A minibinder against a Streptomyces DUF317 domain-containing protein

A tryptophan on a beta strand marks this site on a DUF317 domain-containing protein from Streptomyces, with small hydrophobic residues beside it and several arginines around them. All structures and binding effects described here were inferred by computation, and none was observed experimentally.

Target sequence: MDAPTARNRPPTHPRIPAPPPPARLALRPPSFPPGPVCGAWWPRSDDLEAELPGLAEAFADQKSRVTRIASHRETWSTAPRTLRVPGHTVQAAWLVSGCDPHSIRLFSRNLRRWDLLVIPPDTVDTTAARLMTAAADPTNHLTASALMAAERRRLPGNDTQ

Starting binder, 63 residues in three helices: MRRFSREELEVLIEAFRYFFGPGVSAEEVIEQYEEALEDGDEEYMDFLLDLMDEYRELRRRRR

Predicted complex (target, then binder):
């Protein structure tokens, strides 16, 4: 433990909270017909209150304000009814029955809907990259849970057989 | 803050199933409603009313 040199104190850091890091997000191009998911999101933690602002910013940059979500209650460490994001609030429906635990559904005011694969935060980088590519593939027919199951069955390094 | 009638709760359950999946349980919907009502969460109650209204409009158009 070092005592700081006190005579010239380090520059005061503003108490302004740091902006959220950019969401790790892959979206499929618009296509017809829509698949079970339209992309994937790889949050950095299981704390949705901490993670949602970055996701919402990504959609705001695309002129699609997210106002409602639906997600599996057990996926996240907390389940608040209302989440705060920059500039507005988001209302949440928390579900267990009939809800894919590996997906999140987002809505805009116009009832535009996105279903995203939620990649577990502790997923290895190469696995997360494959999942993001697969979920964003316009030919994908697999649900979020099916994508996760297919990845778990995959042999390491695309082994032969 | 007013309680929903039995008929309104039935519509709410149908709306959740329409928007969020047919397997959504009635008990989970009621629980979220009851929690918001007990907490006096006017913003969330407005959200529930909006879902119901949007569902009623879509149902009416489908027949």
């Amino acid at each position: 433990m070092d005592a700081p040199t006190a005579r010239n104190r380090p520059p005061t850091h503003p108490r302004i909270p740091a902006p959220p890091p950019p969401a790790r997000l892959a979206l499929r191009p618009p296509s017809f017909p829509p698949g079970p998911v339209c992309g994937a999101w790889w949050p950095r933690s299981d704390d949705l209150e901490a993670e949602l602002p970055g996701l919402a910013e990504a959609f705001a940059d695309q002129k699609s304000r997210v106002t409602r979500i639906a997600s599996h209650r057990e996926t996240w460490s907390t389940a608040p009814r209302t989440l705060r994001v920059p500039g507005h609030t988001v209302q949440a429906a928390w579900l267990v029955s009939g809800c894919d635990p590996h997906s999140i559904r987002l809505f805009s005011r116009n009832l535009r809907r996105w279903d995203l694969l939620v990649i577990p935060p502790d997923t290895v980088d190469t696995t997360a990259a494959r999942l993001m590519t697969a979920a964003a593939d316009p030919t994908n027919h697999l649900t979020a849970s099916a994508l996760m199951a297919a990845e778990r069955r995959r042999l390491p390094g695309n082994d032969t057989q | 803050m007013r309680r929903f009638s039995r008929e309104e709760l039935e519509v709410l359950i149908e709306a959740f199933r329409y928007f969020f999946g047919p397997g959504v349980s009635a008990e989970e919907v009621i629980e979220q409603y009851e929690e918001a009502l007990e907490d006096g969460d006017e913003e969330y109650m407005d959200f529930l009313l909006d879902l119901m209204d949007e569902y009623r409009e879509l149902r009416r158009r489908r027949r």

Every replacement was made in the binder. Each variant was compared with the parent sequence, meaning the best design up to that point.

1. Serine 25, a loop residue that grazed target Ser97, was changed to alanine. The calculation favored this variant, and it became the parent sequence. Ala25 touched Ser97 just as lightly, so the contacts did not explain the gain.

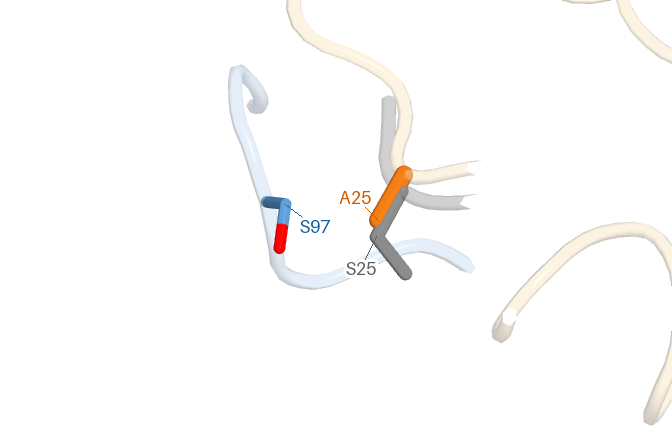
Serine 25 to alanine beside target Ser97, with the old side chain gray, the new one orange and the target's residues blue. Dashes in these pictures mark polar contacts in a single prediction; a bond that most other predictions lack is treated as absent in the text.

2. Three replacements came together: phenylalanine 19 to threonine, glutamate 28 to aspartate and glutamate 31 to arginine. Phe19 had packed against target Phe107 and Leu111, Glu28 had hydrogen-bonded to target Val96 and Ser97, and Glu31 had no steady partner. The set was predicted to stabilize the complex and was carried forward. Asp28 kept the bonds to the backbone of Val96 and Ser97, while Arg31 bonded to the backbone of target Trp94, despite lying near the positive Arg73. Thr19 made little contact, but its neighbor Phe20 gained packing on target Arg68 and Ile69. The smaller threonine may have let that ring settle in, although no replacement was tested alone.

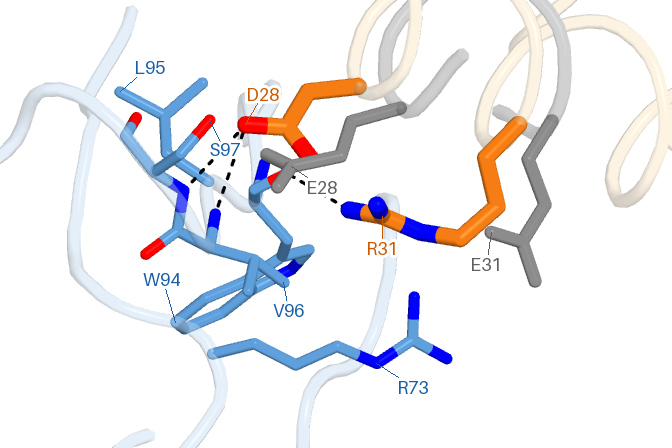
Glutamate 28 to aspartate and glutamate 31 to arginine, with target Arg73, Trp94, Leu95, Val96 and Ser97.

3. This variant changed alanine 25 to leucine, glutamate 43 to alanine and glutamate 54 to arginine. Ala25 had brushed target Ser97, and the glutamates had formed salt bridges with target Arg84 and Arg68, respectively. The calculation strongly disfavored it. Leu25 packed on target Ser97 and Gly98, but both bridges vanished and Arg54 faced a like charge in Arg68. The electrostatic cost probably outweighed the added packing.

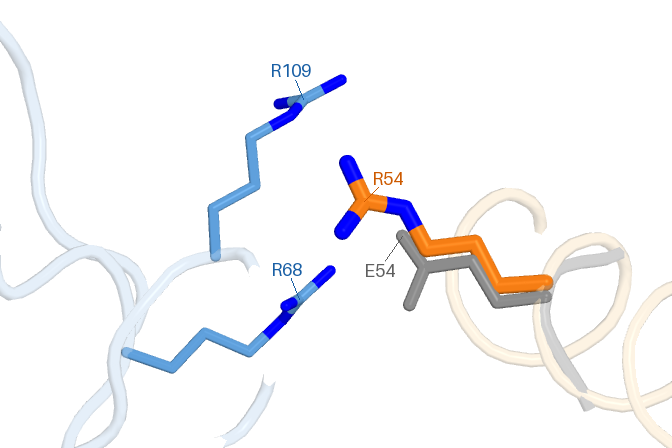
Glutamate 54 to arginine, with target Arg68 and Arg109.

4. Next came phenylalanine 20 to tyrosine, valine 24 to arginine and leucine 51 to phenylalanine. Phe20 had nestled among target Arg68, Ile69, Ala70, Ala93 and Phe107; Val24 had rested on target Leu95, and Leu51 had skimmed Arg68. The prediction was a large destabilization. Tyr20 lost Arg68 and Ile69, Arg24 moved to Ser97, and Phe51 picked up Arg68 and Leu111. A hydroxyl may fit poorly in this largely nonpolar pocket, though the other replacements could share the blame.

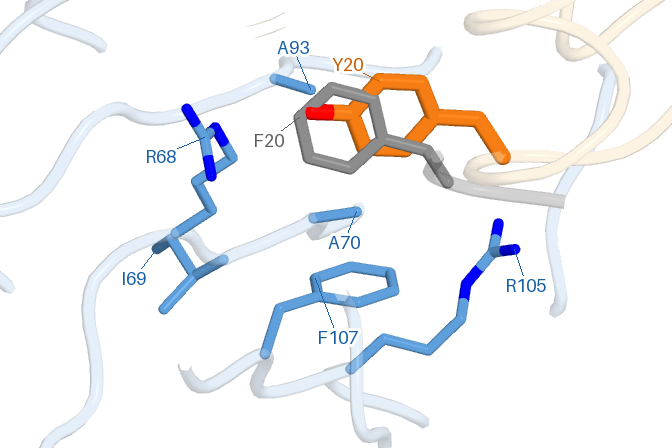
Phenylalanine 20 to tyrosine, with target Arg68, Ile69, Ala70, Ala93, Arg105 and Phe107.

5. Threonine 19 to phenylalanine and arginine 31 to glutamate were combined with alanine 36 to serine and glutamate 43 to aspartate. Thr19 had lightly touched target Arg68 and Phe107, while the other three had engaged target Trp94, Arg81 and Arg84, respectively. This combination was heavily disfavored by the calculation. Ser36 still packed on Arg81, but Glu31 found no partner and Asp43, perhaps too short, lost the salt bridge. With Phe19 restored, Phe20 also let go of Arg68 and Ile69.

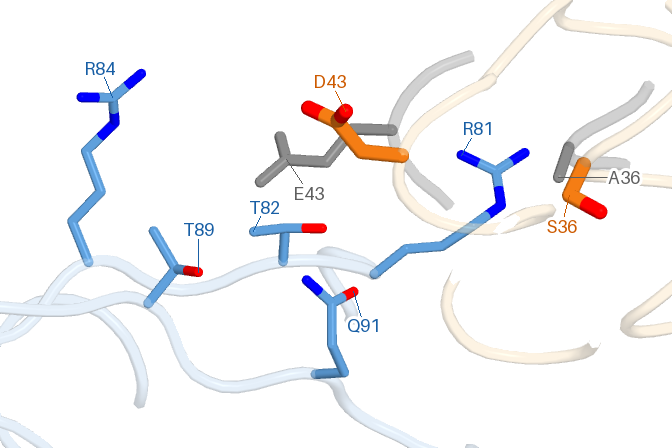
Glutamate 43 to aspartate and alanine 36 to serine, with target Arg81, Thr82, Arg84, Thr89 and Gln91.

6. Phenylalanine 47, which lay against target Arg68 and Gln91 from the third helix, was changed to threonine. This alone was predicted to destabilize the complex greatly. Thr47 reached only Gln91, suggesting that a broad ring was needed to cover both long side chains.

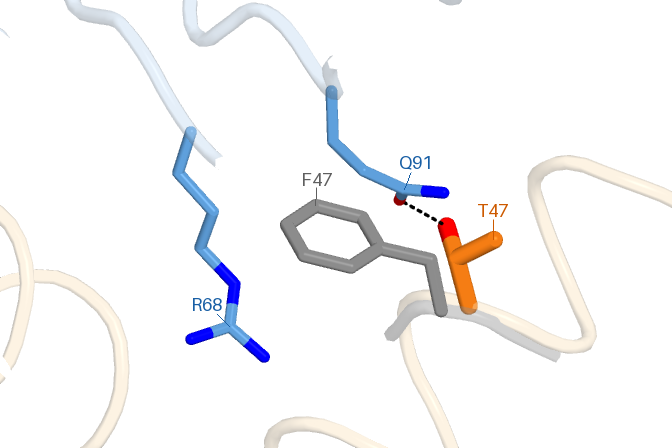
Phenylalanine 47 to threonine, with target Arg68 and Gln91.

7. Phenylalanine 20 to arginine replaced the ring in the target pocket around Ala70, Ala93 and Phe107. The calculation disfavored it by a wide margin and yielded no reliable binding arrangement. A positive charge probably suited neither the nonpolar floor nor the flanking target Arg68 and Arg105.

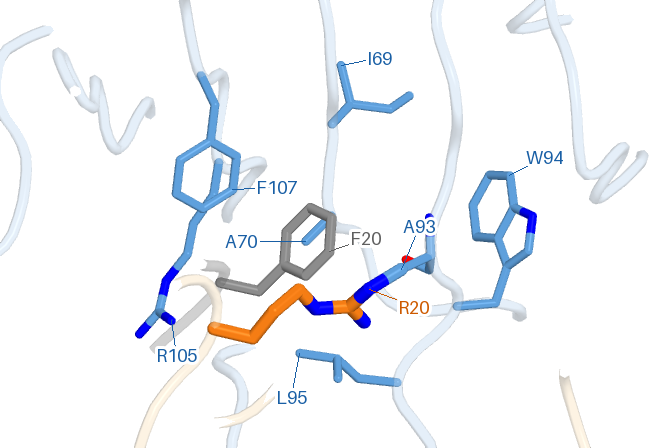
Phenylalanine 20 to arginine, with target Ile69, Ala70, Ala93, Trp94, Leu95, Arg105 and Phe107.

8. The replacements were threonine 19 to tyrosine, aspartate 28 to methionine, glutamine 32 to phenylalanine and glutamate 54 to aspartate. Thr19 had made only glancing contact, Asp28 and Gln32 had bonded to the target backbone from Trp94 to Ser97, and Glu54 had paired with target Arg68. Severe destabilization was predicted, and the binder could not be placed with confidence. Methionine and phenylalanine cannot supply those side-chain hydrogen bonds, which offered one plausible explanation.

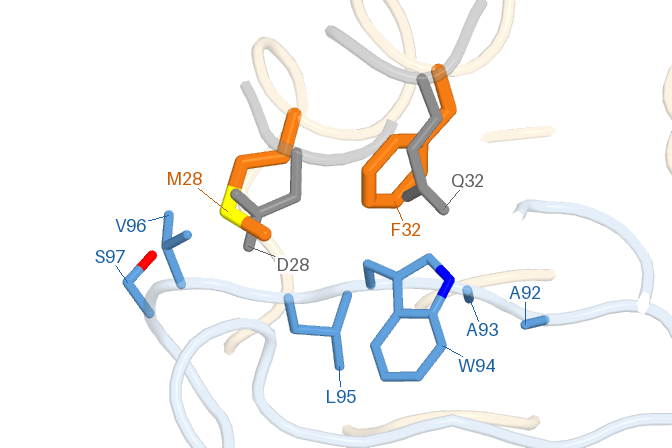
Glutamine 32 to phenylalanine and aspartate 28 to methionine, with the target stretch from Ala92 to Ser97.

9. Phenylalanine 16, packed on target Ala93 from the first helix, was changed to glutamine. The variant was sharply disfavored by the calculation. Gln16 scarcely reached Ala93, so a hydrophobic cover over that small residue appeared to matter.

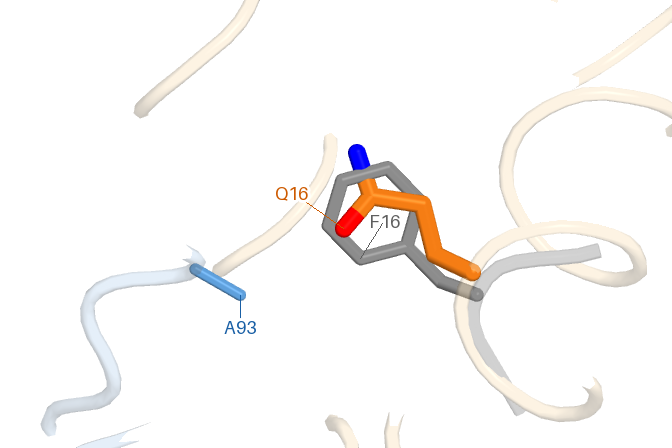
Phenylalanine 16 to glutamine, with target Ala93.

10. Aspartate 41 to tryptophan altered a loop residue that had packed against target Arg81 and formed a salt bridge with it. The complex was predicted to be far less stable, and no dependable model of it emerged. Losing the charge pair, adding bulk or disturbing the loop could each have contributed.

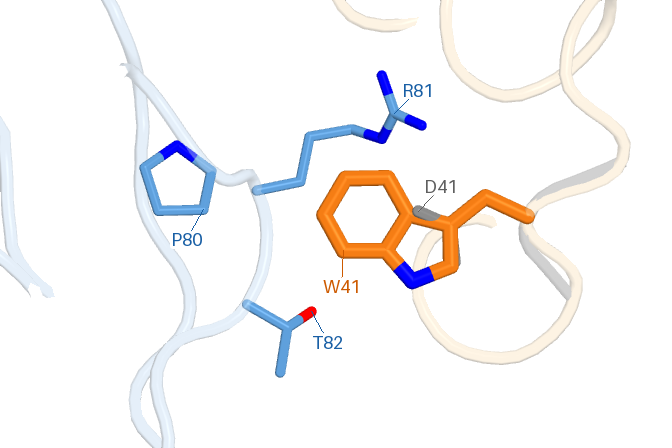
Aspartate 41 to tryptophan, with the variant laid onto the earlier design's pose beside target Pro80, Arg81 and Thr82.

11. This variant joined threonine 19 to phenylalanine, alanine 25 to serine, arginine 31 to glutamate and aspartate 39 to glutamate. Thr19 and Ala25 had made faint contacts, Arg31 had bonded to target Trp94, and Asp39 had paired with target Arg81. The calculation strongly disfavored the result. Phe19 packed on target Leu111, Ser25 bonded to Ser97 and Glu39 kept the bridge, but Glu31 lost the Trp94 bond. Three replacements undid earlier favored changes, which may account for the decline.

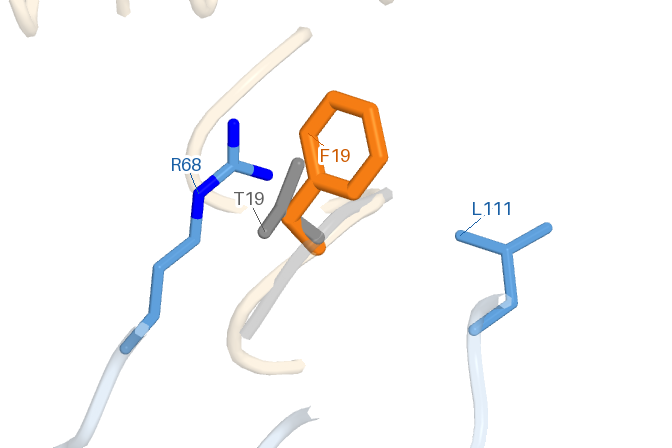
Threonine 19 to phenylalanine, with target Arg68 and Leu111.

12. Phenylalanine 16 to tyrosine, glutamate 54 to proline and leucine 58 to methionine were tried together. Phe16 had covered target Ala93, Glu54 had paired with target Arg68, and Leu58 had no steady contact. They were predicted to destabilize the complex substantially. The binder shifted: Met58 reached target Leu111, but Tyr16 left Ala93 and Phe20 lost much of its pocket. Proline removed the salt bridge and may also have distorted the third helix.

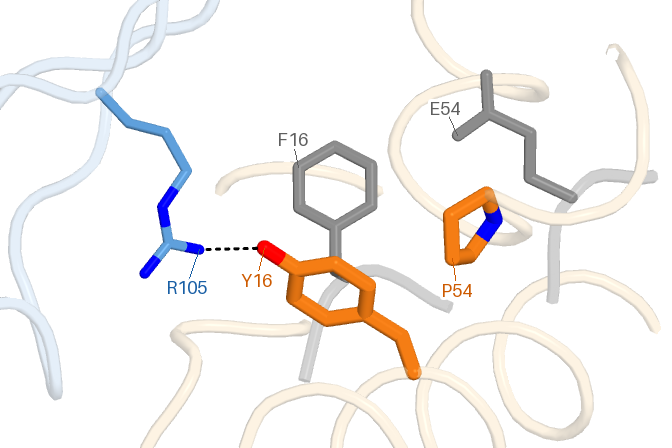
Glutamate 54 to proline and phenylalanine 16 to tyrosine near target Arg105, with the old binder laid onto the new pose.

13. Arginine 31 to glutamate, glutamate 35 to arginine, glutamate 43 to lysine and phenylalanine 47 to glutamine came as a group. The old residues had engaged target Trp94, Arg73, Arg84 and Arg68, respectively. The group was strongly disfavored, and the calculation left the binder's position uncertain. Positive charges replacing two salt-bridge partners of target arginines probably added to the cost of losing the ring.

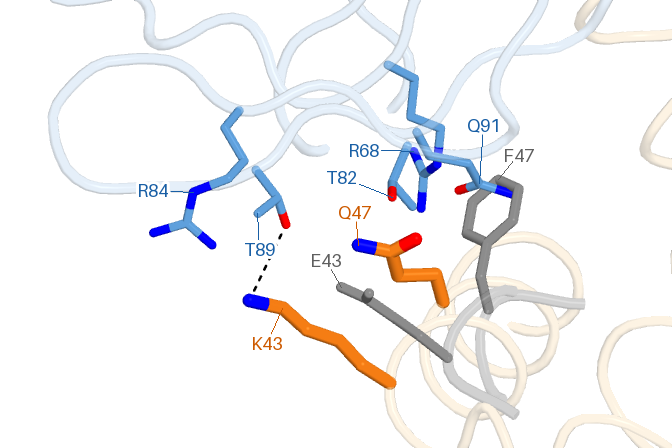
Phenylalanine 47 to glutamine and glutamate 43 to lysine, with target Arg68, Thr82, Arg84, Thr89 and Gln91.

14. Threonine 19 to phenylalanine, alanine 25 to serine and aspartate 28 to glutamate accompanied leucine 37 to arginine. Thr19 and Ala25 had grazed the target, Asp28 had bonded to its backbone at Val96 and Ser97, and Leu37 had no steady partner. A large loss of stability was predicted. Ser25 and Glu28 added bonds to Ser97, Phe19 packed on target Phe107, and Arg37 stayed clear. Phe20 again lost Arg68 and Ile69, hinting that its fit mattered more than extra hydrogen bonds.

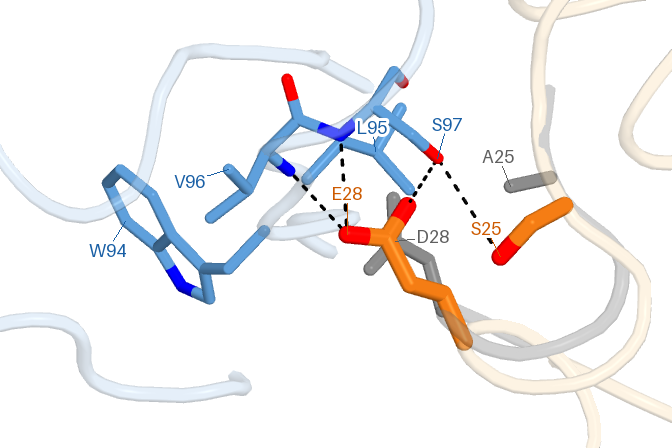
Aspartate 28 to glutamate and alanine 25 to serine, with target Trp94, Leu95, Val96 and Ser97.

15. Glutamate 54, the salt-bridge partner of target Arg68, was changed to leucine. The calculation disfavored this, though less severely than the other rejected variants. Leu54 made no lasting contact, and Phe20 slipped off target Ala70. Made alone, this replacement supported a role for the negative charge.

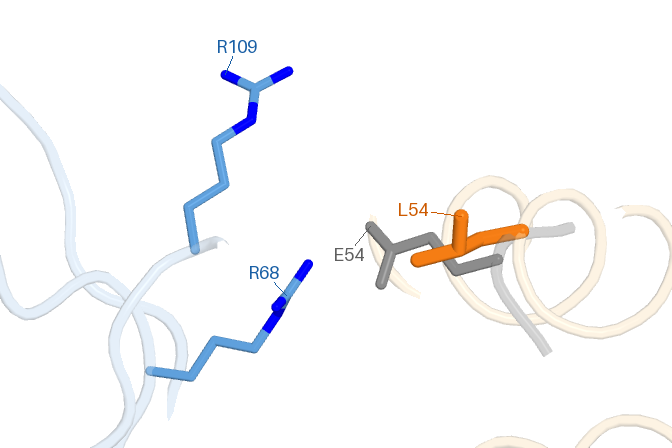
Glutamate 54 to leucine, with target Arg68 and Arg109.

16. The replacements were arginine 3 to glutamate, glutamine 32 to asparagine, leucine 37 to tyrosine and leucine 58 to tyrosine. Only Gln32 had steadily touched the target, packing on Ala93 and Trp94 and bonding to the latter's backbone. The set was predicted to stabilize the complex and was kept. Asn32 preserved both Trp94 interactions, while the others remained without steady partners. The contacts did not explain the gain, though a more negative binder might suit this arginine-rich surface.

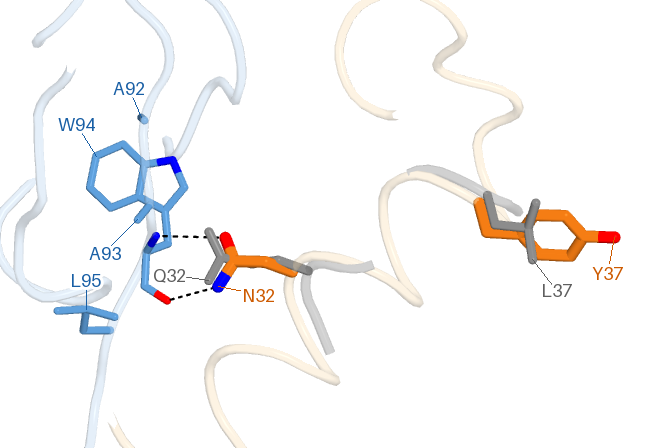
Glutamine 32 to asparagine and leucine 37 to tyrosine, with target Ala92, Ala93, Trp94 and Leu95.

The best design combined the replacements of variants 1, 2 and 16. The calculation favored it greatly over the start and modelled its interface with confidence.

Final binder: MREFSREELEVLIEAFRYTFGPGVAAEDVIRNYEEAYEDGDEEYMDFLLDLMDEYREYRRRRR

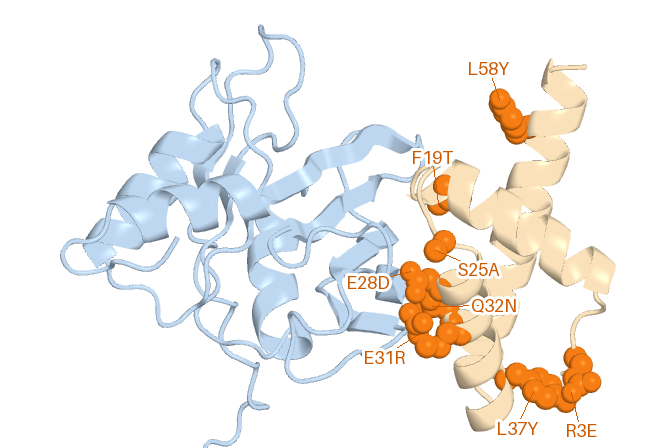
The whole final complex, with the target pale blue, the binder pale orange and side chains that differ from the start as orange spheres.

The predictions favored three phenylalanines on the binder: Phe20 in the pocket around target Ala70 and Phe107, Phe16 over Ala93, and Phe47 across Arg68 and Gln91. They also favored polar side chains that bond to the target backbone, with binder Asp28 at Val96 and Ser97, and Arg31 and Asn32 at Trp94. Around these, acidic residues met the target's arginines: Glu35 with Arg73, Asp39 and Asp41 with Arg81, Glu43 with Arg84, and Glu54 with Arg68 and Arg109. Support was clearest at binder positions 16, 20, 41, 47 and 54, where single replacements were disfavored. The calculations argued against making the rings polar, removing or reversing the acidic charges and, less directly, restoring bulk at binder position 19.